Designing an antibody against a Xanthocytophaga helix-turn-helix protein

The starting design is an antibody Fv that sits across helices and loops of a helix-turn-helix domain-containing protein from Xanthocytophaga. All structures and binding outcomes here come from prediction, and none has been measured.

Target sequence: MDELLTYDQVAELLKVKKTTVKNWASLGKIPKTGIRGRFSRKAIEAWIEMQHVPSAIEIMKENLRNFKRK

Starting design: VH: EVQLVESGGGLVQPGGSLRLSCVASGLTVSDYAMSWVRQAPGKGLEWVSAITARGGRAYYSDSVKGRFTISRDSSMNTLYLQMDSLRVEDTAVYFCARDPISKNGSPYILNGVFDYWGQGTLVTVSS VL: QSVVTQPPSVSAAPGQKVTISCSGGSFGDNSGYVSWYQQLPGTAPKLLIYDDNKRPSGIPDRFSGSKSGTSATLDITGLQTGDEADYYCGTREFFRGRAVFGGGTKLTVL

The two are predicted to dock like this:
């Protein structure tokens, strides 16, 4: 069963202020549930994992550039 | 009690490579996010790279992305920075630093607070 | 434009108070928290303040931090000659996955 988190629990998980979490939720920058002030832990952790992940094509291009020095 | 000791700095020509090491005692490097921070002579601090706890994620500044690789070896309790395609602009003292995470923090985030620092190792890139 | 700005230098006499400012768009942004570091000449930086206003163990209460909007300050009271150092603020850019430091402030105790 997925854990639902409050604003404070999300703030602690992400190491940001509670007001930051509220602002992100208002601006649609963070995954939300249909329940105001409640967040899916699984959805937030998946969202964190997807931050700054290059596409597979970008990763392959980077690896090819690094291997050209061989 | 806690010590971080950097080594591997030296003089290298542009285009060359160096591998920096940071050996830790009094902490287990894989339990924490760890960063490299550099300081060019007479200049301020510049964050370079981080690796998050427990086999997490590596992050890089735009200035080093694609040229530097951060890693660690849990058996040696050592953090590494592999520096390839070095440039004159990479000349700096390189510090390793611990970035503690909260007990409820994600292993995929960088906290950005550095509570322990090594004394640094000098890298000079000169033609 | 994640520039974090500090005055390049400040000075005050022993026993006085000095305030060092730190500002930039990153403070009103993702991280919400500011840290401060002291770097004595020829040494590694040392953490003075974290989470805007908290002191690690061993840091005297004459060092204090605060944050309002896009600006943060480090206050040092009862200045001592041993406080002569460079001071840096730091923050995190959450969505860019990186840490950022201010340009540094040289404190001279006259």
């Amino acid at each position: 069963m997925d854990e639902l988190l409050t604003y404070d629990q999300v703030a602690e998980l992400l190491k940001v202020k509670k007001t930051t979490v509220k602002n992100w939720a208002s601006l649609g920058k963070i995954p939300k549930t249909g329940i105001r002030g409640r967040f899916s832990r699984k959805a937030i952790e998946a969202w964190i994992e997807m931050q700054h992940v290059p596409s597979a094509i970008e990763i392959m291009k980077e690896n090819l550039r690094n291997f050209k020095r061989k | 009690e806690v010590q971080l000791v950097e080594s591997g700095g030296g003089l290298v020509q542009p285009g060359g490579s160096l591998r920096l090491s940071c050996v830790a005692s009094g902490l287990t490097v894989s339990d924490y996010a760890m960063s490299w921070v550099r300081q060019a002579p007479g200049k301020g601090l510049e964050w370079v790279s981080a690796i998050t706890a427990r086999g997490g994620r590596a992050y890089y500044s735009d200035s080093v992305k694609g040229r530097f690789t951060i890693s660690r070896d849990s058996s040696m309790n050592t953090l590494y920075l592999q520096m390839d395609s070095l440039r004159v602009e990479d000349t700096a003292v390189y510090f390793c630093a611990r970035d503690p995470i909260s007990k409820n923090g994600s292993p995929y985030i960088l906290n950005g607070v550095f509570d322990y620092w090594g004394q640094g190792t000098l890298v000079t890139v000169s033609s | 434009q994640s520039v974090v700005t500090q005055p390049p230098s400040v000075s005050a006499a022993p026993g006085q108070k000095v305030t060092i400012s730190c500002s930039g768009g990153s403070f009103g942004d993702n991280s919400g928290y500011v840290s401060w570091y002291q770097q004595l000449p020829g040494t590694a930086p040392k953490l003075l303040i974290y989470d805007d206003n908290k002191r690690p163990s061993g840091i005297p209460d004459r060092f204090s931090g605060s944050k309002s909007g896009t600006s943060a300050t480090l206050d040092i009271t009862g200045l001592q000659t041993g406080d002569e150092a460079d001071y840096y603020c730091g923050t995190r850019e959450f969505f860019r996955g990186r840490a950022v430091f201010g340009g540094g402030t040289k404190l001279t105790v006259l």

Numbering runs sequentially along each chain. Antibody residues are marked heavy-chain or light-chain, and unmarked residues belong to the target.

In CDR-L3, light-chain Phe94 and Phe95 cover a hydrophobic patch that includes Leu14, Trp24 and Trp47. Light-chain Tyr33 lies along the loop from Lys15 to Lys17, and light-chain Asp52 forms a salt bridge with Lys17. Heavy-chain Ile109, in CDR-H3, rests against Leu14 and Ile48, while CDR-H2 reaches Glu49, Gln51 and His52. This design is the first running best.

Mutant 1 is light-chain Phe95→Leu. The phenylalanine contacts Trp24, Lys29, Trp47 and Gln51, and its backbone hydrogen-bonds to His52. Is the substitution positive, negative or null for affinity?

Result: Negative, by prediction. No reliable binding pose emerges. Leucine is also hydrophobic, so the size and flat shape of the phenyl ring probably matter beside the tryptophans.

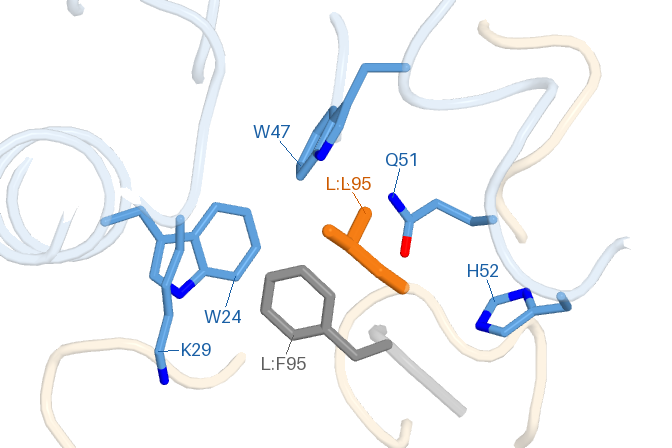
Light-chain Phe95→Leu is laid onto the earlier pose, with the old side chain gray, the new one orange, and target residues including Trp24 and Trp47 blue. The close-ups each come from a single predicted structure, whose polar contacts are dashed; the text goes by what most predictions agree on, which may be fewer bonds.

Mutant 2 is light-chain Gly97→His, in CDR-L3, where the glycine backbone hydrogen-bonds to His52. Does it confer improved recognition of the target?

Result: Yes, predicted recognition improves greatly, and this becomes the running best. The histidine lies against Gln51, heavy-chain Arg57 gains a salt bridge with Glu49, and heavy-chain Ser102 meets Lys15. The backbone bonds from light-chain positions 94 and 97 to His52 disappear. A side chain here plausibly fills space that glycine leaves empty.

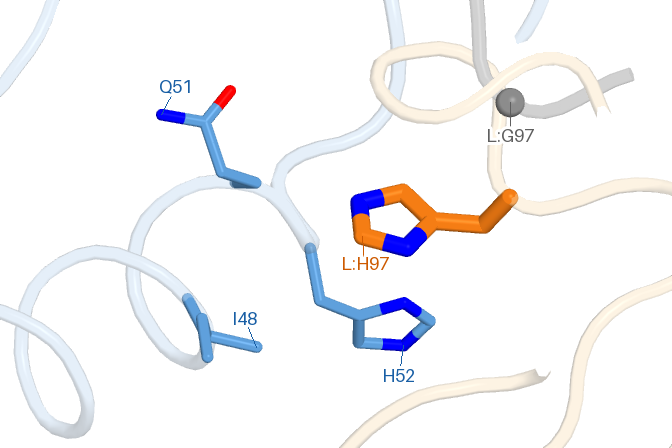
Light-chain Gly97→His is shown with Ile48, Gln51 and His52.

Mutant 3 is light-chain Asn30→Asp, in CDR-L1, where the asparagine backbone hydrogen-bonds to Thr20. What happens to binding?

Result: Predicted binding is roughly unchanged, and the asparagine stays. Aspartate loses that bond and only grazes Val16 and Trp24, suggesting that the bond contributes little here.

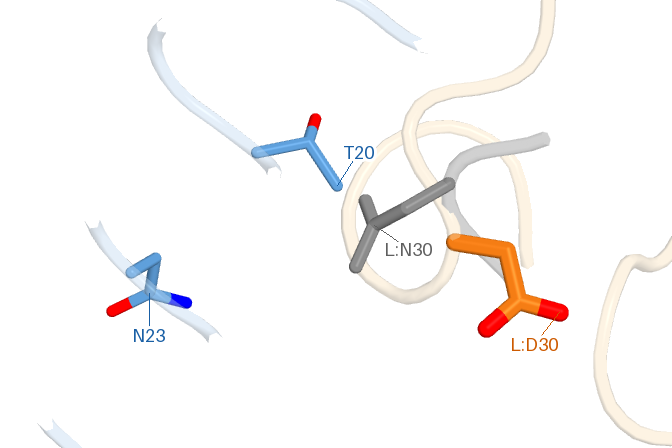
Light-chain Asn30→Asp is shown with Thr20 and Asn23.

Mutant 4 combines heavy-chain Tyr59→Ser with light-chain Asp52→Gln/Arg92→Val/Phe94→Ile. The tyrosine touches His52, the aspartate pairs with Lys17, the arginine hydrogen-bonds to the backbone of Leu14 and Lys15, and the phenylalanine covers the hydrophobic patch. Does this strengthen the antibody's hold?

Result: No, modelled binding gets much weaker, with no dependable pose. Several anchors change together, so none can be blamed alone.

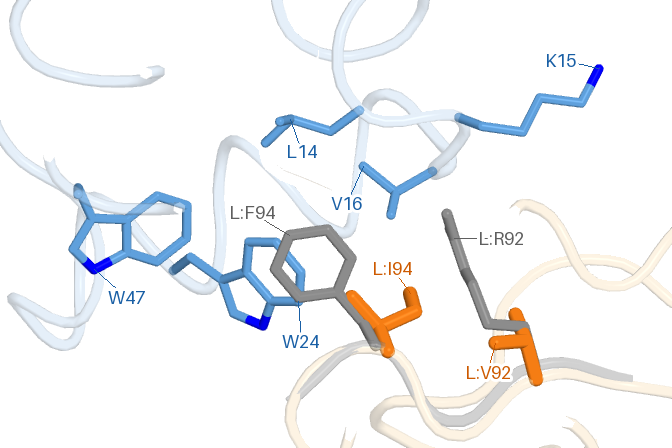
Light-chain Arg92→Val/Phe94→Ile is laid onto the earlier pose near Leu14, Lys15, Trp24 and Trp47.

Mutant 5 is heavy-chain Tyr108→Arg, replacing a CDR-H3 ring that rests on Glu45 and Glu49. Does it leave binding intact?

Result: Yes, predicted binding is essentially untouched, and the tyrosine stays. Arginine keeps both contacts and adds a salt bridge with Glu49, perhaps offset by the cost of drawing charges out of water.

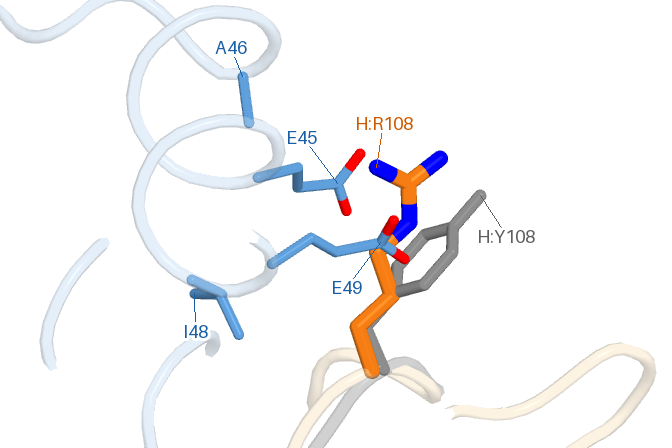
Heavy-chain Tyr108→Arg is shown with Glu45 and Glu49.

Mutant 6 combines heavy-chain Ser102→Tyr with light-chain Ser31→Asp/Gly32→Glu/Phe94→Ile. The heavy-chain serine touches Lys15, the light-chain serine grazes Val16, the glycine has no stable contact, and the phenylalanine covers Leu14, Trp24 and Trp47. Is this positive, negative or null for affinity?

Result: Positive, by prediction, and all four substitutions enter the running best. The pose shifts. The aspartate forms a salt bridge with Lys17, the tyrosine rests on Lys15, the glutamate brushes Lys15 and Val16, and the isoleucine meets Ile48. Light-chain Phe95 also reaches Ile48, while CDR-H2 leaves His52. Added negative charge plausibly suits the lysine-bearing loop, though this mutant cannot apportion credit.

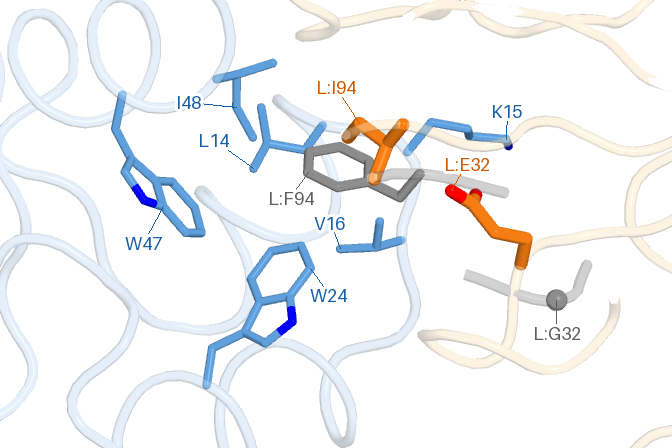
Light-chain Gly32→Glu/Phe94→Ile is shown with Lys15, Val16, Trp24 and Ile48.

Mutant 7 is light-chain Asp31→Ser, reverting the CDR-L1 residue that pairs with Lys17. Does it improve recognition?

Result: No, predicted recognition worsens. Serine touches Thr20 instead, and light-chain Asn30 loses its hydrogen bonds to Thr20 and Trp24. The aspartate apparently both complements the lysine and steadies its own loop.

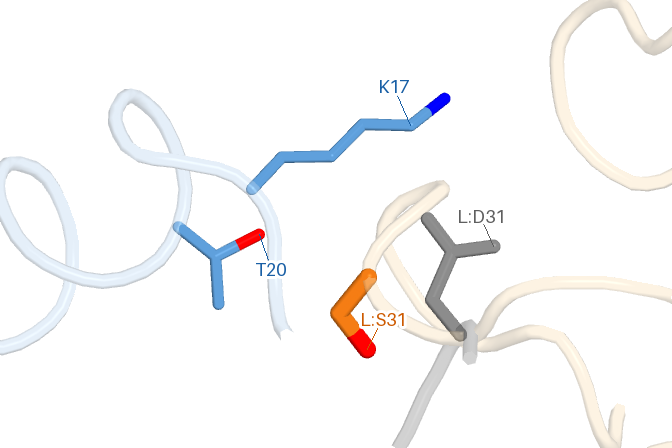
Light-chain Asp31→Ser is shown with Lys17 and Thr20.

Mutant 8 combines heavy-chain Gly105→Ala/Ser106→Asp/Tyr108→Trp with light-chain Phe95→Trp. The glycine skims Glu12, Leu13 and Arg41, the serine hydrogen-bonds to Leu13 and Glu45, and the tyrosine touches Glu45. The phenylalanine contacts Trp24, Trp47, Ile48 and Gln51. What happens to binding?

Result: Computed binding gets much weaker. The aspartate sits near Glu45, the heavy-chain tryptophan lies on Glu49 and His52, and CDR-L3 loses contacts with Ile48. Charge repulsion and added bulk could both contribute.

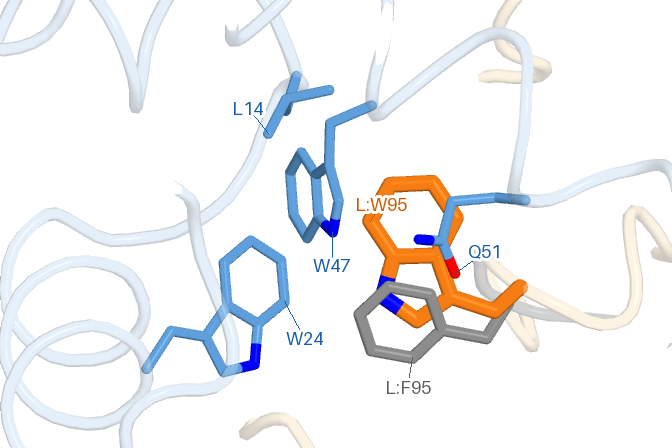
Light-chain Phe95→Trp is shown near Trp24, Trp47 and Gln51, with the old antibody laid onto the new pose.

Mutant 9 combines heavy-chain Arg57→Asn/Tyr59→Phe/Ser106→Asp with light-chain Asp31→Asn. The arginine pairs with Glu49, which the tyrosine grazes. The serine bonds to Leu13 and Glu45, and the light-chain aspartate pairs with Lys17. Does this strengthen the hold?

Result: No, the predicted hold is far weaker. Both salt bridges vanish, although light-chain Asn31 hydrogen-bonds to Lys17. Heavy-chain Asp106 keeps the backbone bond to Leu13 but again lies near Glu45. Poorer charge matching overall is a likely cause.

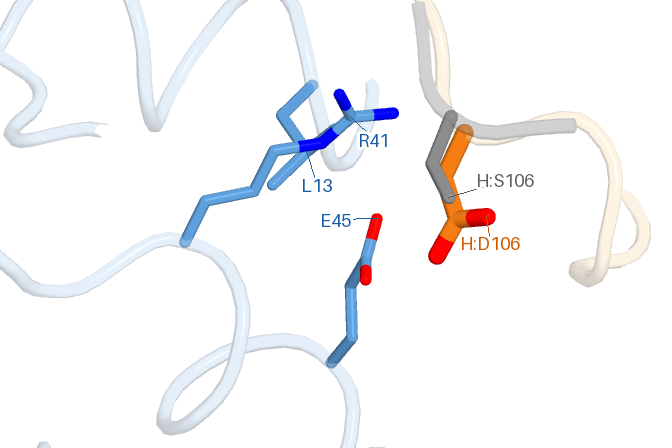
Heavy-chain Ser106→Asp is shown with Leu13, Arg41 and Glu45.

Mutant 10 is heavy-chain Tyr102→Asn, replacing the CDR-H3 ring against Lys15. Does it leave binding intact?

Result: Yes, modelled binding is about the same, and the tyrosine stays. Asparagine still contacts Lys15, so the ring seems dispensable, even though heavy-chain Asn104 loses its packing against Glu12.

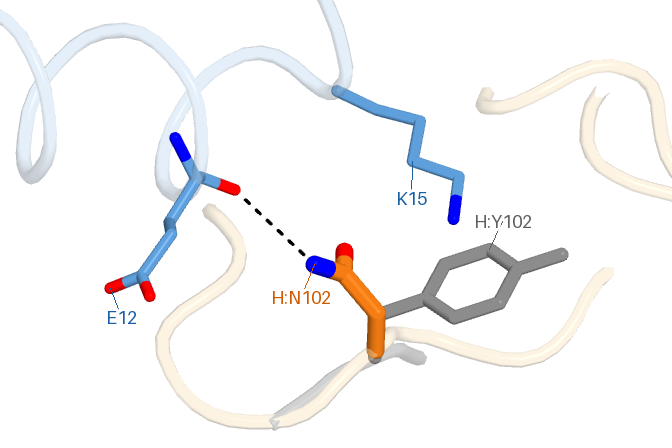
Heavy-chain Tyr102→Asn is shown with Glu12 and Lys15.

Mutant 11 combines heavy-chain Ser106→Thr/Ile109→Thr with light-chain Ile94→Thr/Phe95→Tyr. The serine bonds to Leu13 and Glu45, the isoleucines touch Leu14 and Ile48 respectively, and the phenylalanine lies against Trp24 and Trp47. Is this positive, negative or null for affinity?

Result: Strongly negative, by prediction, with no convincing pose. Placing several hydroxyl groups against hydrophobic surface may be costly.

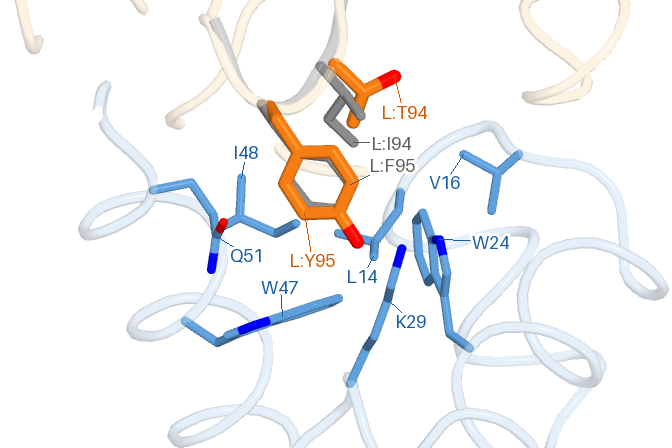
Light-chain Ile94→Thr/Phe95→Tyr is laid onto the earlier pose near Trp24, Trp47 and Ile48.

Mutant 12 combines heavy-chain Tyr102→Gly with light-chain Asp31→Phe/Arg92→Ser/Phe95→Gln. In order, the original residues engage Lys15, Lys17, the backbone of Leu14 and Lys15, and the hydrophobic patch. Does this improve recognition?

Result: No, predicted recognition worsens sharply, and the antibody cannot be placed with confidence. Removing polar and hydrophobic anchors together probably leaves too little support.

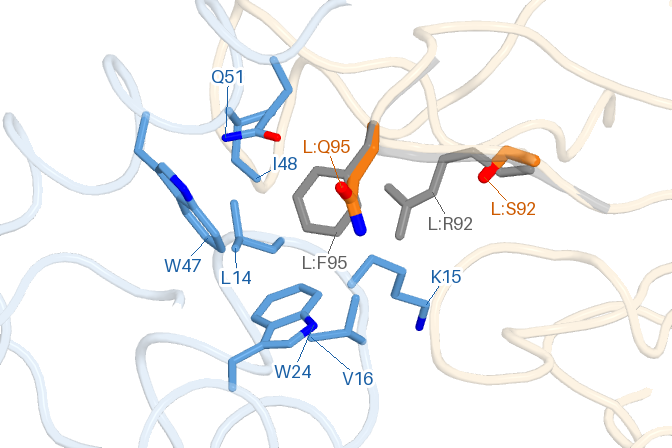
Light-chain Arg92→Ser/Phe95→Gln is laid onto the earlier pose near Leu14, Lys15, Trp24 and Trp47.

Mutant 13 is heavy-chain Asn104→His, at a CDR-H3 position that hydrogen-bonds to Glu12. What happens to binding?

Result: Little changes in the prediction, and the asparagine stays. Histidine touches Glu12 without the bond, and light-chain His97 leaves Glu49. New contacts with His52 from heavy-chain Tyr59 and light-chain His97 may compensate.

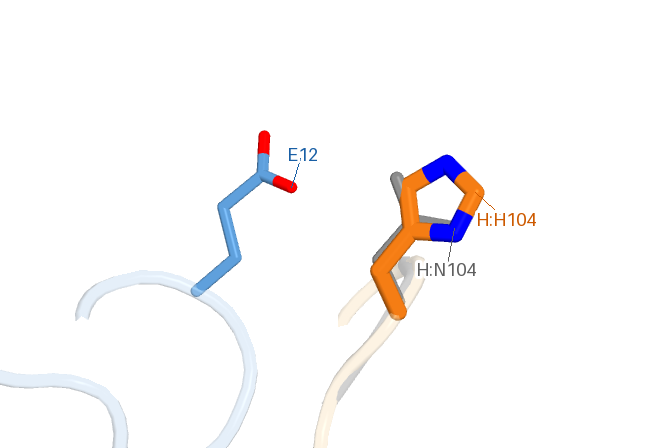
Heavy-chain Asn104→His is shown beside Glu12, with the old antibody laid onto the new pose.

Mutant 14 is light-chain Phe95→Trp alone, at the contact with Trp24, Trp47, Ile48 and Gln51. Does it strengthen the hold?

Result: No, computed binding gets weaker. Tryptophan keeps the hydrophobic partners but loses Gln51. Since leucine also does worse, fit seems to matter more than hydrophobicity or aromaticity alone.

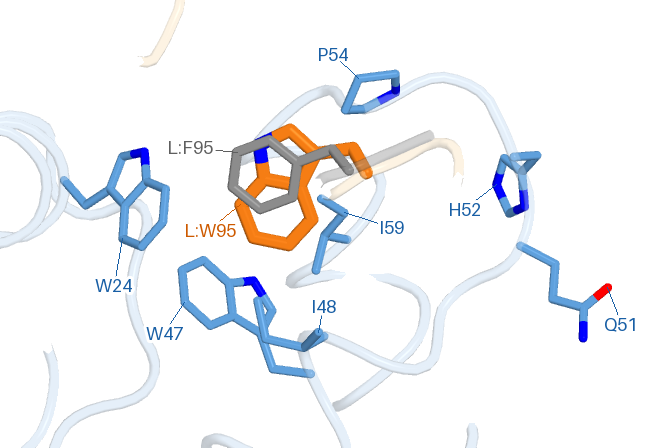
Light-chain Phe95→Trp is shown with Trp24, Trp47, Ile48 and Gln51.

Mutant 15 combines heavy-chain Tyr102→Trp/Ser106→Asn with light-chain Asn30→Arg/Tyr33→Ile. The original heavy-chain pair engages Lys15, Leu13 and Glu45. Light-chain Asn30 bonds to Thr20 and Trp24, and light-chain Tyr33 lines Lys15 to Lys17. Does this leave binding intact?

Result: No, it severely impairs predicted binding, leaving no trustworthy pose. Losing a ring and adding positive charge near the lysines might contribute, but neither is tested alone.

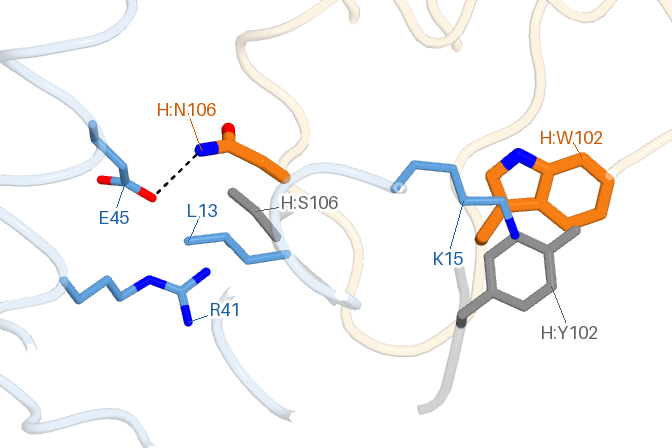
Heavy-chain Tyr102→Trp/Ser106→Asn is shown with Leu13, Lys15 and Glu45.

Mutant 16 is heavy-chain Gly105→Asp, where CDR-H3 skims Glu12, Leu13 and Arg41. Is it positive, negative or null for affinity?

Result: Negative, by prediction. Aspartate only brushes Arg41, forming no salt bridge. Heavy-chain Tyr102 leaves Lys15, and heavy-chain Asn104 loses its bond to Glu12. The loop may need glycine's small size or flexibility.

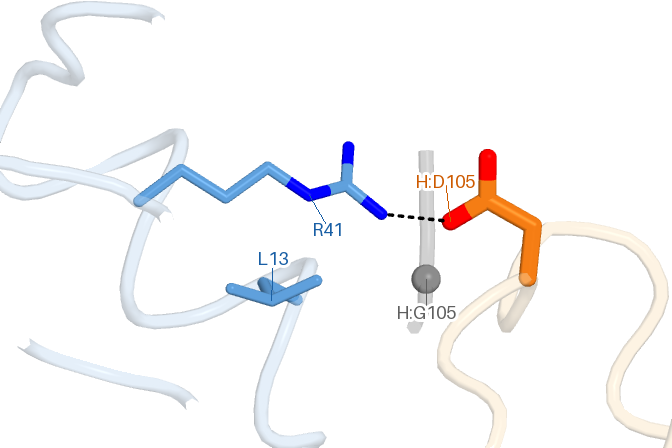
Heavy-chain Gly105→Asp is shown near Leu13 and Arg41, with the old antibody laid onto the new pose.

Mutant 17 combines heavy-chain Ala33→Gly with light-chain Asn30→Asp/Asp31→Ser/His97→Gly. The alanine has no lasting contact, the CDR-L1 pair engages Thr20, Trp24 and Lys17, and the histidine now hydrogen-bonds to the backbone of Ile48 and Gln51. Does this improve recognition?

Result: No, modelled recognition is far worse. The CDR-L1 pair makes only glancing contacts, and the CDR-L3 backbone returns to His52. Undoing two helpful substitutions probably explains much of the loss.

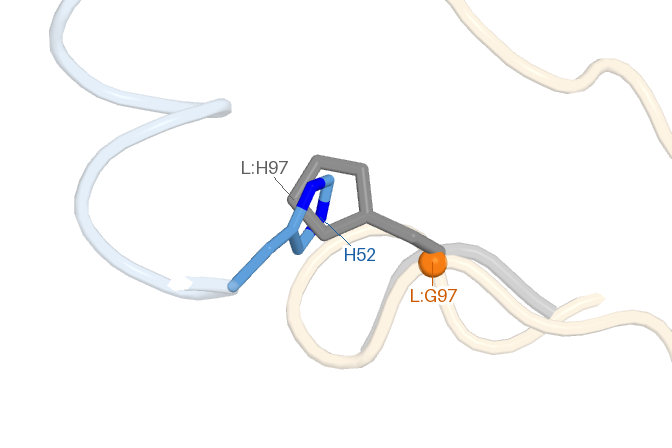
Light-chain His97→Gly is shown beside His52, with the old antibody laid onto the new pose.

Mutant 18 is light-chain Asp31→Asn/Tyr33→Leu/Arg92→Ser/Ile94→Lys. The first three positions grip the stretch from Leu14 to Lys17, and the isoleucine touches Ile48. What happens to binding?

Result: Predicted binding gets much weaker, and no clear pose emerges. A looser grip on that stretch and a charge beside Ile48 are plausible joint causes.

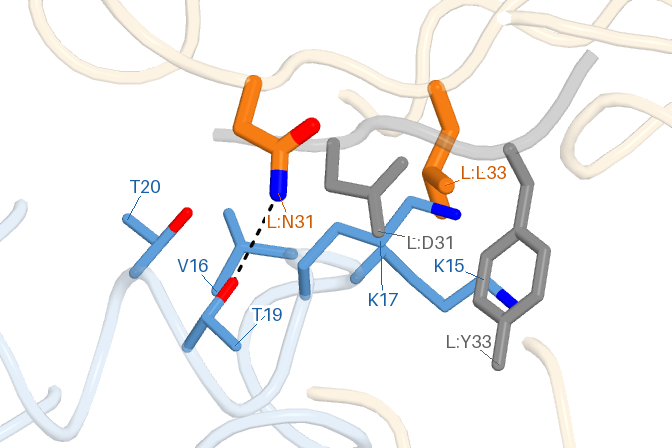
Light-chain Asp31→Asn/Tyr33→Leu is shown with Lys15, Val16 and Lys17.

The best design overall is mutant 6, carrying heavy-chain Ser102→Tyr and light-chain Ser31→Asp/Gly32→Glu/Phe94→Ile/Gly97→His. It is predicted to bind far better than the start, with moderate confidence in its interface.

Final design: VH: EVQLVESGGGLVQPGGSLRLSCVASGLTVSDYAMSWVRQAPGKGLEWVSAITARGGRAYYSDSVKGRFTISRDSSMNTLYLQMDSLRVEDTAVYFCARDPIYKNGSPYILNGVFDYWGQGTLVTVSS VL: QSVVTQPPSVSAAPGQKVTISCSGGSFGDNDEYVSWYQQLPGTAPKLLIYDDNKRPSGIPDRFSGSKSGTSATLDITGLQTGDEADYYCGTREIFRHRAVFGGGTKLTVL

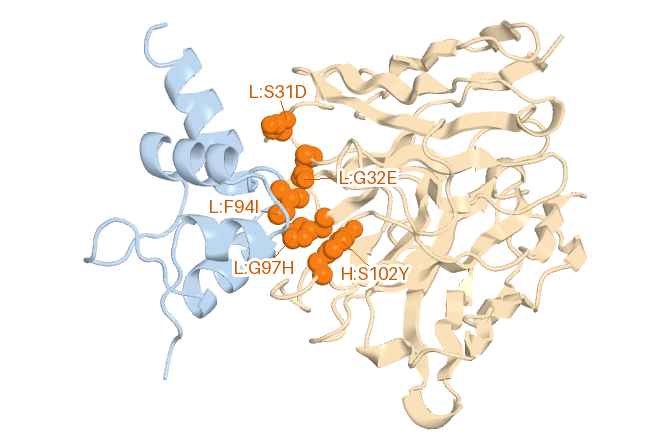
The final complex has the target in pale blue and the antibody in pale orange, with changed side chains as orange spheres.

The predictions favor a phenylalanine at light-chain 95 against Trp24, Trp47 and Ile48, a histidine at light-chain 97 reaching the backbone of Ile48 and Gln51, an aspartate at light-chain 31 facing Lys17, and glycine over aspartate at heavy-chain 105. Single substitutions support each choice. Contacts and combined mutants suggest, less firmly, keeping the ring of light-chain Tyr33, the charge of light-chain Asp52, the hydrogen bonds of light-chain Arg92 and heavy-chain Ser106, and hydrophobic residues at light-chain 94 and heavy-chain 109. Heavy-chain 102, 104 and 108 and light-chain 30 each tolerate the single substitution tried. The predictions disfavor leucine or tryptophan at light-chain 95 and, more tentatively, an acid beside Glu45 or polar groups on the hydrophobic patch.